Researcher: The target is a DUF4352 domain-containing protein from Halobacillus: MKKFAIFMMLGLLLAACSNEEAEPEQKEASKDTLAVKPAKLSEREETIISHLGSGFERFFTIEGKIPEGEGLKTTIYVIEDGSEPEERFSSFTGEEGEEIYKKDLFSFHLGEMEEQTSVSVGTRGVRAGGAIQLPDSLTGYSFTGIEQVFNMEKGVSYYPAYMIAGKEDMLRVPGIEDARQMPEAVKEADYAIVFQLEWTDDETYEPSGT

The starting design is a 69-residue minibinder: MFDDVEVELDEDFARVRVKKKRAWARMKTPEGDGELDLPLSLLEDGVRVRLYAVYEDGKLVAQEVEIRR

Predicted structure:
């Protein structure tokens, strides 16, 4: 009789001591997120890509739902000698209805590094691209993409891939540990191209002018 | 089917709409020379749209618009 009462009292005290913490709200984002991961290409897919020539590319799969009026926006920034990022290219894809992504492909591509490089982004069956002029005298190029899964939240910017270049022969490219952060290596490089990805409802982007 | 394709070009902006799908792209080149390429392929419909434009003297000028099935 006395032994049972003692154990019950000790149990209650432990429970009482642990109830004062302010826990973070359980993530509602788990129901409103997009999962992005490095794509697993088949041997045939890799062969087809290799027949298209040289360049830097990364393929990802996207899984989740995008509500009506929303979509995926990619912005490509250029940074020279640690400057403020300068937008050189942006694109958006979306649908008027709800989109369901079932491991659909998403990609980044840079062409050969000459006087200019081609840039393109692919989302499902849509590709948008253009050309970026490169500075003279770049001799070393390194390109990396994130190697792990990450989840996107609406309105949050992610940086899943970048290229750095320099006037020196050897460049180290740090891995991407957190897609939400622009890599420090970009600020230290002589030249960089950074791919930003954002899930957004701002589809009213219009060029300014009259 | 071609009636469902809308193409819009402005100073440095290209937008294409195919039925319920839409895409736009923007490229800035401070010195004027550049290319903007916005090919669209709607896998479930098999429609392909290609807009090729050259950035010329501070504005985007369409060079080719292709729509095929």
């Amino acid at each position: 009789m006395k032994k049972f009462a003692i154990f019950m009292m000790l149990g209650l005290l432990l429970a009482a001591c642990s109830n004062e913490e302010a826990e973070p709200e359980q993530k509602e984002a788990s129901k409103d997120t997009l999962a992005v991961k490095p794509a697993k290409l088949s041997e045939r897919e890799e062969t087809i890509i290799s027949h298209l020539g040289s360049g830097f590319e990364r393929f990802f799969t996207i899984e989740g739902k995008i509500p009506e009026g929303e979509g995926l926006k990619t912005t490509i920034y250029v940074i020279e000698d640690g400057s403020e990022p300068e937008e050189r290219f942006s694109s958006f894809t979306g649908e008027e209805g709800e989109e369901i992504y079932k491991k659909d492909l998403f990609s980044f591509h840079l062409g050969e590094m000459e006087e200019q490089t081609s840039v393109s982004v692919g989302t499902r069956g849509v590709r948008a691209g253009g050309a970026i002029q490169l500075p003279d005298s770049l001799t070393g190029y390194s390109f990396t993409g994130i190697e792990q899964v990450f989840n996107m939240e609406k309105g949050v910017s992610y940086y899943p891939a970048y290229m750095i270049a320099g006037k020196e022969d050897m460049l180290r490219v740090p891995g991407i540990e957190d897609a939400r952060q622009m890599p420090e290596a970009v600020k230290e490089a002589d030249y960089a191209i950074v791919f930003q990805l954002e899930w957004t409802d701002d589809e009213t982007y219009e060029p300014s002018g009259t | 089917m071609f009636d469902d394709v809308e193409v819009e070009l402005d100073e440095d902006f290209a937008r294409v709409r195919v039925k319920k799908k839409r895409a736009w792209a923007r490229m800035k080149t401070p010195e004027g020379d550049g290319e903007l390429d916005l090919p669209l392929s709607l896998l479930e419909d098999g429609v392909r749209v290609r807009l090729y434009a050259v950035y010329e003297d501070g504005k985007l000028v369409a060079q080719e618009v292709e729509i095929r099935r």

Where does it sit?

Modeller: Against the target's strands. The binder's third strand pairs, backbone to backbone, with target Arg88, Ser90, Phe92 and Gly94. Along that strand, binder Trp24 rests against target Lys73, Ser90 to Phe92 and Tyr205, while binder Met27 meets target Gly130 and Ala131. These structures and all the outcomes are predictions, with no experimental measurements behind them.

Researcher: If we change the binder's Lys20 to Ala, Ala25 to Arg and Pro39 to Thr, do we lose affinity?

Modeller: Yes, predicted affinity falls sharply. No reliable pose emerges, so there are no new contacts to inspect. Ala25 lies against target Phe89, where a long, charged arginine may fit poorly, though the other replacements could contribute. The starting design remains the parent sequence, the best so far, on which the next round builds.

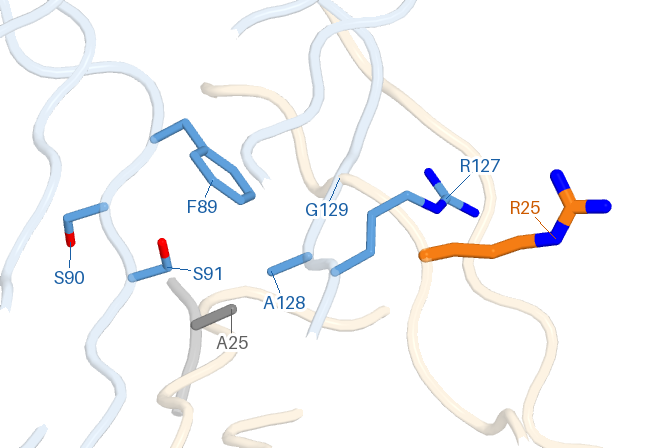
Ala25 to Arg near target Phe89 and Ala128, overlaid on the parent's pose, with the old side chain gray, the new one orange and target residues blue. These views use one predicted model apiece and draw its polar contacts as dashes; the discussion ignores those that don't recur across predictions.

Researcher: Characterise the effect of Glu11 to Tyr, Lys20 to Asn and Trp24 to Gln.

Modeller: Strongly unfavourable: predicted binding suffers, and the binder cannot be placed with confidence. Glu11 and Lys20 have little contact to lose, so I suspect position 24, where glutamine lacks the broad ring that covers target Ser90 to Phe92.

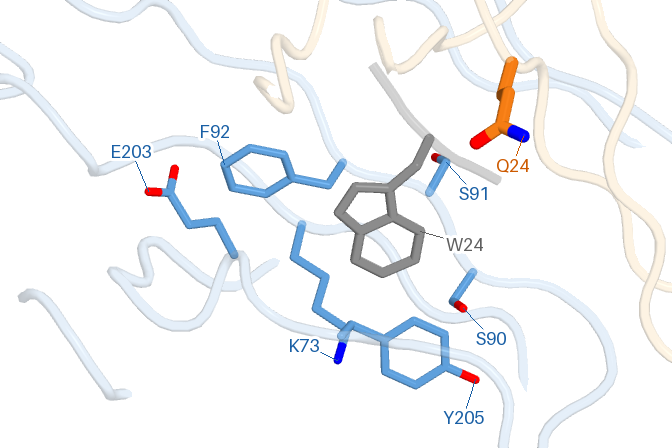
Trp24 to Gln, overlaid on the parent's pose, near target Lys73, Phe92 and Tyr205.

Researcher: Consider Phe13 to Tyr and Leu38 to Phe. Do they raise, lower or preserve binding?

Modeller: They raise predicted binding, giving a new parent sequence. Position 13 loses its contact with target Pro207, while Phe38 grazes target Phe89 and Gly129, where leucine has no steady contact. Elsewhere, binder Lys21 gains a salt bridge to target Glu99 and binder Arg15 loses one to target Glu206. These mixed changes don't clearly explain the gain.

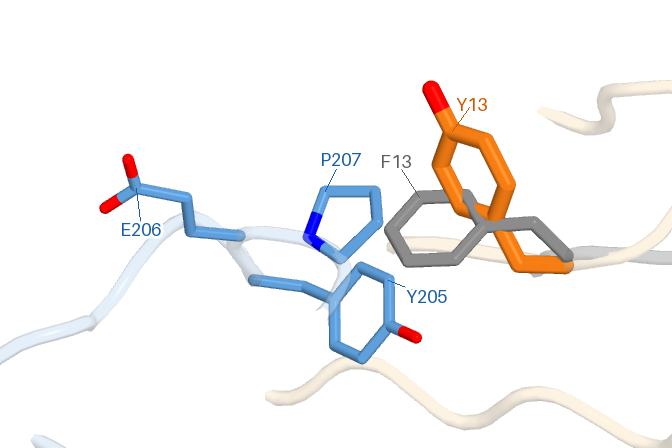
Phe13 to Tyr beside target Tyr205, Glu206 and Pro207.

Researcher: Help me understand how Arg17 to Tyr, Phe38 to Leu and Ala53 to Phe affect recognition.

Modeller: Predicted recognition suffers, so the parent sequence stays. The pose shifts: Tyr17 settles on target Tyr205, Leu38 only brushes target Val126 to Ala128, and the bridge to target Glu99 disappears. Position 53 makes no lasting contact either way. Losing the ring at 38 may matter, but this round doesn't isolate it.

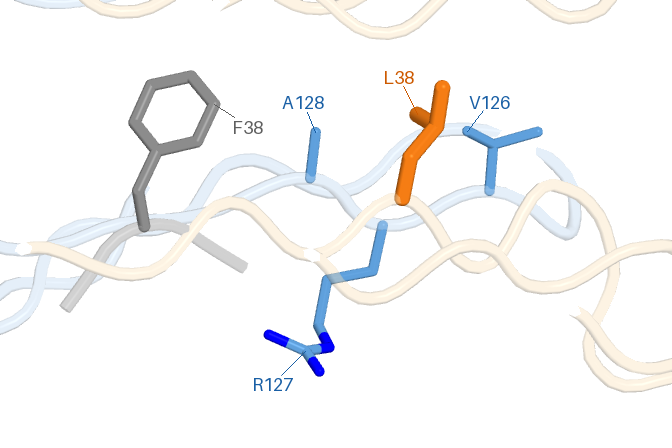
Phe38 to Leu near target Val126 to Ala128, with the old binder overlaid on the new pose.

Researcher: Do Lys21 to Ser, Trp24 to Asp and Ala25 to His cost affinity?

Modeller: Yes, expected affinity drops steeply, with no dependable pose. Serine cannot keep Lys21's bridge to target Glu99, aspartate puts a small charged group in place of the tryptophan ring, and histidine adds bulk beside target Phe89. Any of these could contribute.

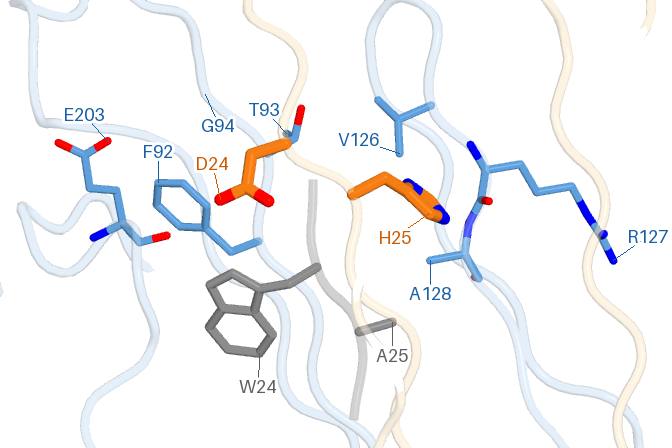
Trp24 to Asp and Ala25 to His, overlaid on the parent's pose, near target Phe92 and Ala128.

Researcher: What is the effect of Asp33 to Pro, Phe38 to Leu and Leu40 to Ile?

Modeller: Unfavourable: modelled binding weakens. Leu38 does reach target Phe89, but Pro33 gives up the contact with target Gln133, and Ile40 only skims target Ala128, which leucine sits against. Isoleucine branches closer to the backbone and may fill that space less well.

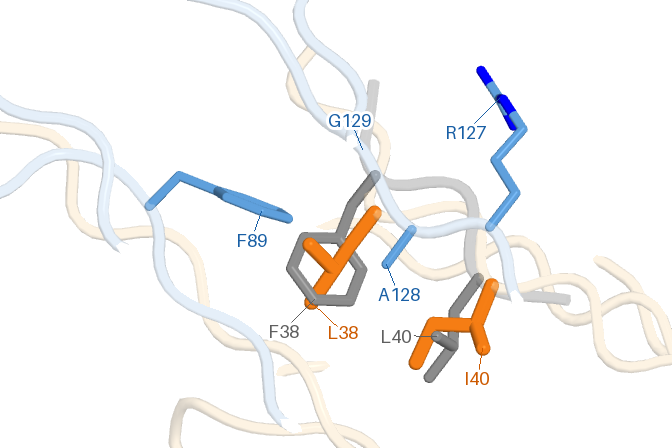
Leu40 to Ile and Phe38 to Leu beside target Phe89 and Ala128.

Researcher: Take Lys21 to Ser, Arg26 to Met and Lys28 to Arg. Which way does binding move?

Modeller: Far down in the prediction, and the placement becomes uncertain. In the parent sequence, positions 26 and 28 pair with target Ser90 and Arg88 through backbone atoms, which the replacements retain. Removing positive charges at 21 and 26 near an acidic surface is a plausible cause.

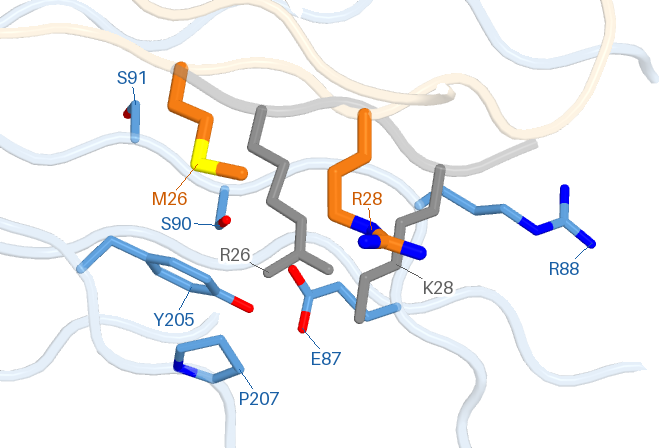
Arg26 to Met and Lys28 to Arg, overlaid on the parent's pose, near target Glu87, Arg88 and Ser90.

Researcher: How do Tyr13 to Phe, Pro39 to Glu and Ser41 to Glu affect recognition?

Modeller: Predicted recognition improves greatly, and this becomes the parent sequence. Glu41 keeps serine's backbone hydrogen bond to target Arg127 and adds a salt bridge with it. Glu39 keeps the backbone bond to target Gly129 and may suit a strand better than proline, which lacks an amide hydrogen. Phe13 lightly touches target Tyr205. Binder Arg17 and Lys28 also gain bridges to target Glu96 and Glu86 respectively, while the one to target Glu99 goes. Better charge pairing probably helps, but no single replacement can take the credit.

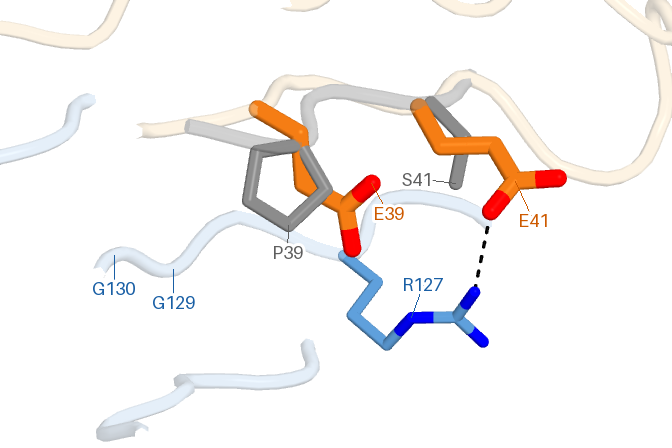
Pro39 to Glu and Ser41 to Glu beside target Arg127, Gly129 and Gly130.

Researcher: If we change Lys21 to His, Trp24 to Leu and Glu39 to Ser, do we lose affinity?

Modeller: Yes, a large loss is predicted, without a trustworthy pose. Leucine is hydrophobic, but probably too small to span target Lys73 and Phe92 as tryptophan does. The replacements at 21, beside target Glu95, and at 39 may add to the loss.

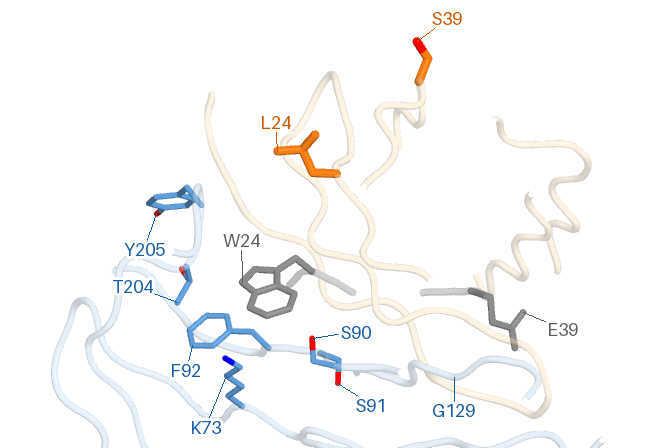
Trp24 to Leu and Glu39 to Ser, overlaid on the parent's pose, near target Lys73, Phe92 and Gly129.

Researcher: Characterise Ala23 to Leu together with Arg26 to Leu.

Modeller: Unfavourable: computed binding declines. Leu23 touches target Thr93 and Val126, just as alanine does. Leu26 keeps its backbone bond and adds packing against target Tyr205 to Pro207. However, binder Arg17 and Lys20 lose their bonds to target Glu96, which may outweigh that packing.

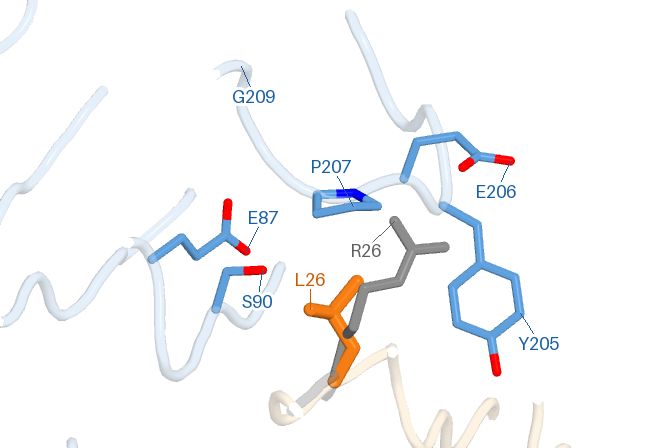
Arg26 to Leu near target Ser90 and Tyr205 to Pro207.

Researcher: Consider Arg17 to Asn, Trp24 to Gln and Met27 to Leu. Is binding raised, lowered or preserved?

Modeller: Greatly lowered in the prediction, with no convincing placement. Neutral asparagine cannot form the salt bridge to target Glu96, and leucine reshapes the side chain lying on target Phe89 and Gly130. Once again, losing Trp24 accompanies losing the pose.

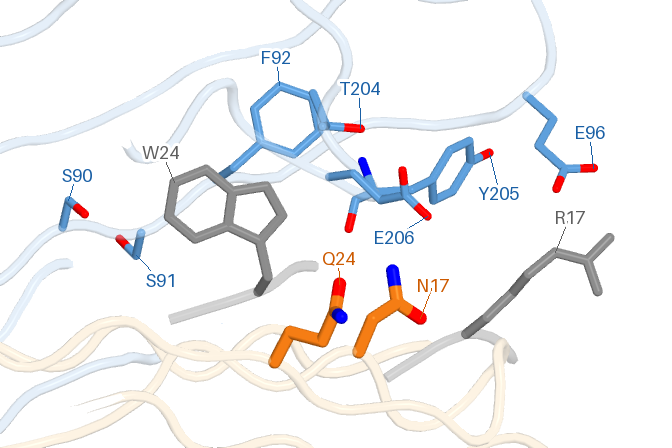
Trp24 to Gln and Arg17 to Asn, overlaid on the parent's pose, near target Phe92 and Glu96.

Researcher: What happens to recognition with Lys20 to His, Met27 to Val and Lys28 to Asn?

Modeller: Modelled recognition suffers badly. The shorter Val27 scarcely reaches target Phe89 and leaves target Gly130. Asn28 keeps the backbone pairing with target Arg88 but loses the bridge to target Glu86, and the bonds from positions 17 and 20 to target Glu96 go. Both reach and charge seem to matter.

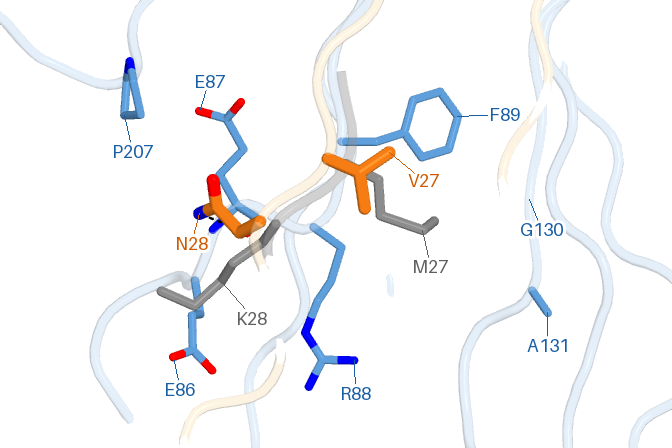
Lys28 to Asn and Met27 to Val near target Glu86, Phe89 and Gly130.

Researcher: Do we lose affinity with Ala23 to Ile, Ala25 to His and Glu41 to Val?

Modeller: Yes, predicted affinity falls. Ile23 keeps alanine's partners, and His25 finds room, hydrogen bonding to the backbone of target Ser90 and Gly129. Val41 still pairs with target Arg127 but cannot form a salt bridge, and the bonds to target Glu96 vanish. The lost charge pairs may cost more than histidine adds.

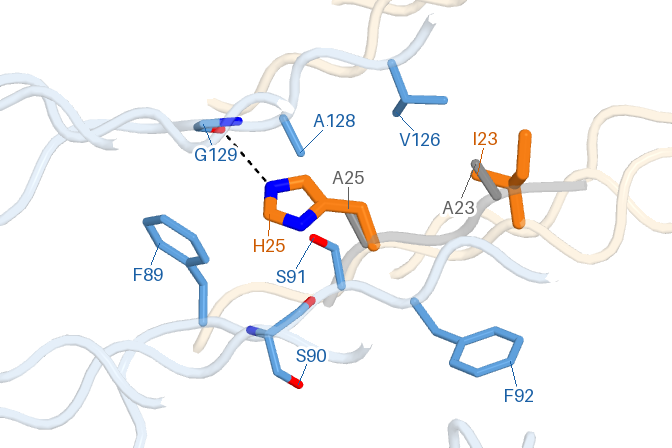
Ala25 to His and Ala23 to Ile near target Phe89, Ser90, Val126 and Gly129.

Researcher: How would you characterise Arg15 to Lys, Met27 to Val and Phe38 to Trp?

Modeller: Very unfavourable for predicted binding. Lys15 stays on target Tyr205, and Trp38 spreads beyond target Phe89 to Val119 and Gly129 through Ile132. Yet Val27 again loses methionine's packing, and the bonds to target Glu96 break. The larger ring either fails to compensate or is itself disruptive.

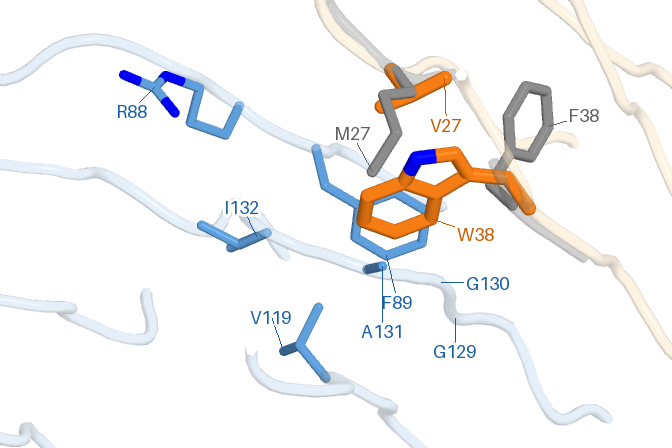
Phe38 to Trp and Met27 to Val near target Phe89, Val119 and Ile132.

Researcher: Do Arg17 to Glu and Trp24 to Lys raise, lower or preserve binding?

Modeller: They lower expected binding severely, leaving no credible pose. In the parent's arrangement, Glu17 would face target Glu96 and Lys24 would lie near target Lys73, so repulsion may compound the loss of the ring.

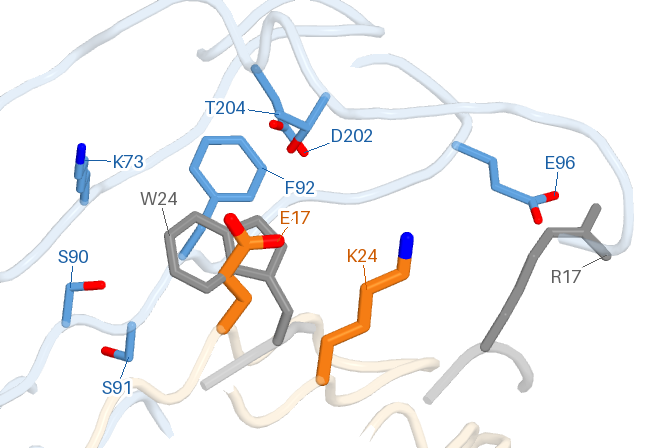
Trp24 to Lys and Arg17 to Glu, overlaid on the parent's pose, near target Lys73, Phe92 and Glu96.

Researcher: How does recognition respond to Lys21 to Asn, Arg26 to Trp and Glu39 to Leu?

Modeller: It is predicted to suffer. Trp26 adds broad contact with target Glu87 to Ser90, Glu206 and Pro207, and Leu39 keeps the backbone bond to target Gly129. But Asn21 leaves target Glu95, binder Ala25 slips off target Phe89, and the bonds to target Glu96 go. Packing in one place may unsettle contacts elsewhere.

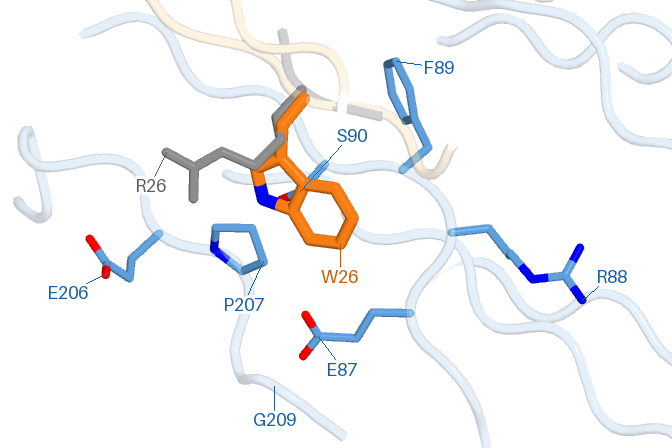
Arg26 to Trp near target Glu87 to Ser90, Glu206 and Pro207.

Researcher: Which design comes out best overall?

Modeller: The one from round eight, predicted to bind far better than the start, with a confidently modelled interface. It carries Leu38 to Phe, Pro39 to Glu and Ser41 to Glu, with Phe13 restored: MFDDVEVELDEDFARVRVKKKRAWARMKTPEGDGELDFELELLEDGVRVRLYAVYEDGKLVAQEVEIRR

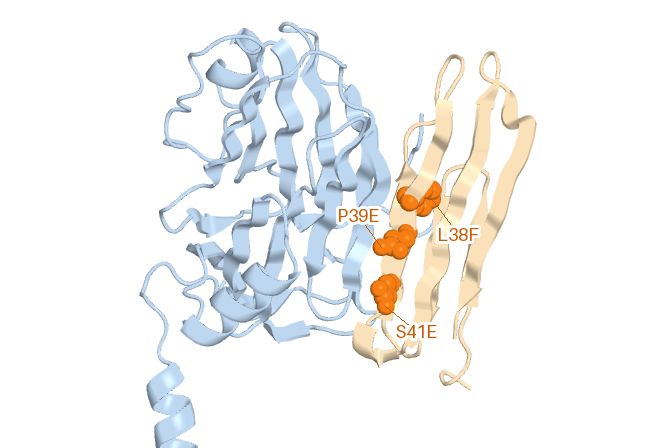
The final complex, with the target pale blue, the binder pale orange and side chains that differ from the start as orange spheres.

Researcher: What does this target want from a binder?

Modeller: The predictions favour backbone pairing along two target strands: binder positions 22 to 28 with target Arg88 to Gly94, and binder positions 37 to 43 with target Gly125 to Ala131. They favour a broad aromatic ring at 24, on target Lys73 and Phe92, and a hydrophobic group of Ala25, Met27 and Phe38 around target Phe89. Glutamate appears preferable to proline at 39. Around this core, they favour complementary charges: binder Arg17 with target Glu96, binder Lys28 with target Glu86, and binder Glu41 with target Arg127.

They argue against replacing Trp24, shortening Met27 to valine, enlarging Ala23 or Ala25, or making Arg26 hydrophobic. Extra packing repeatedly fails to pay when the bonds to target Glu96 are lost. Because every round combines replacements, each of these preferences remains an inference.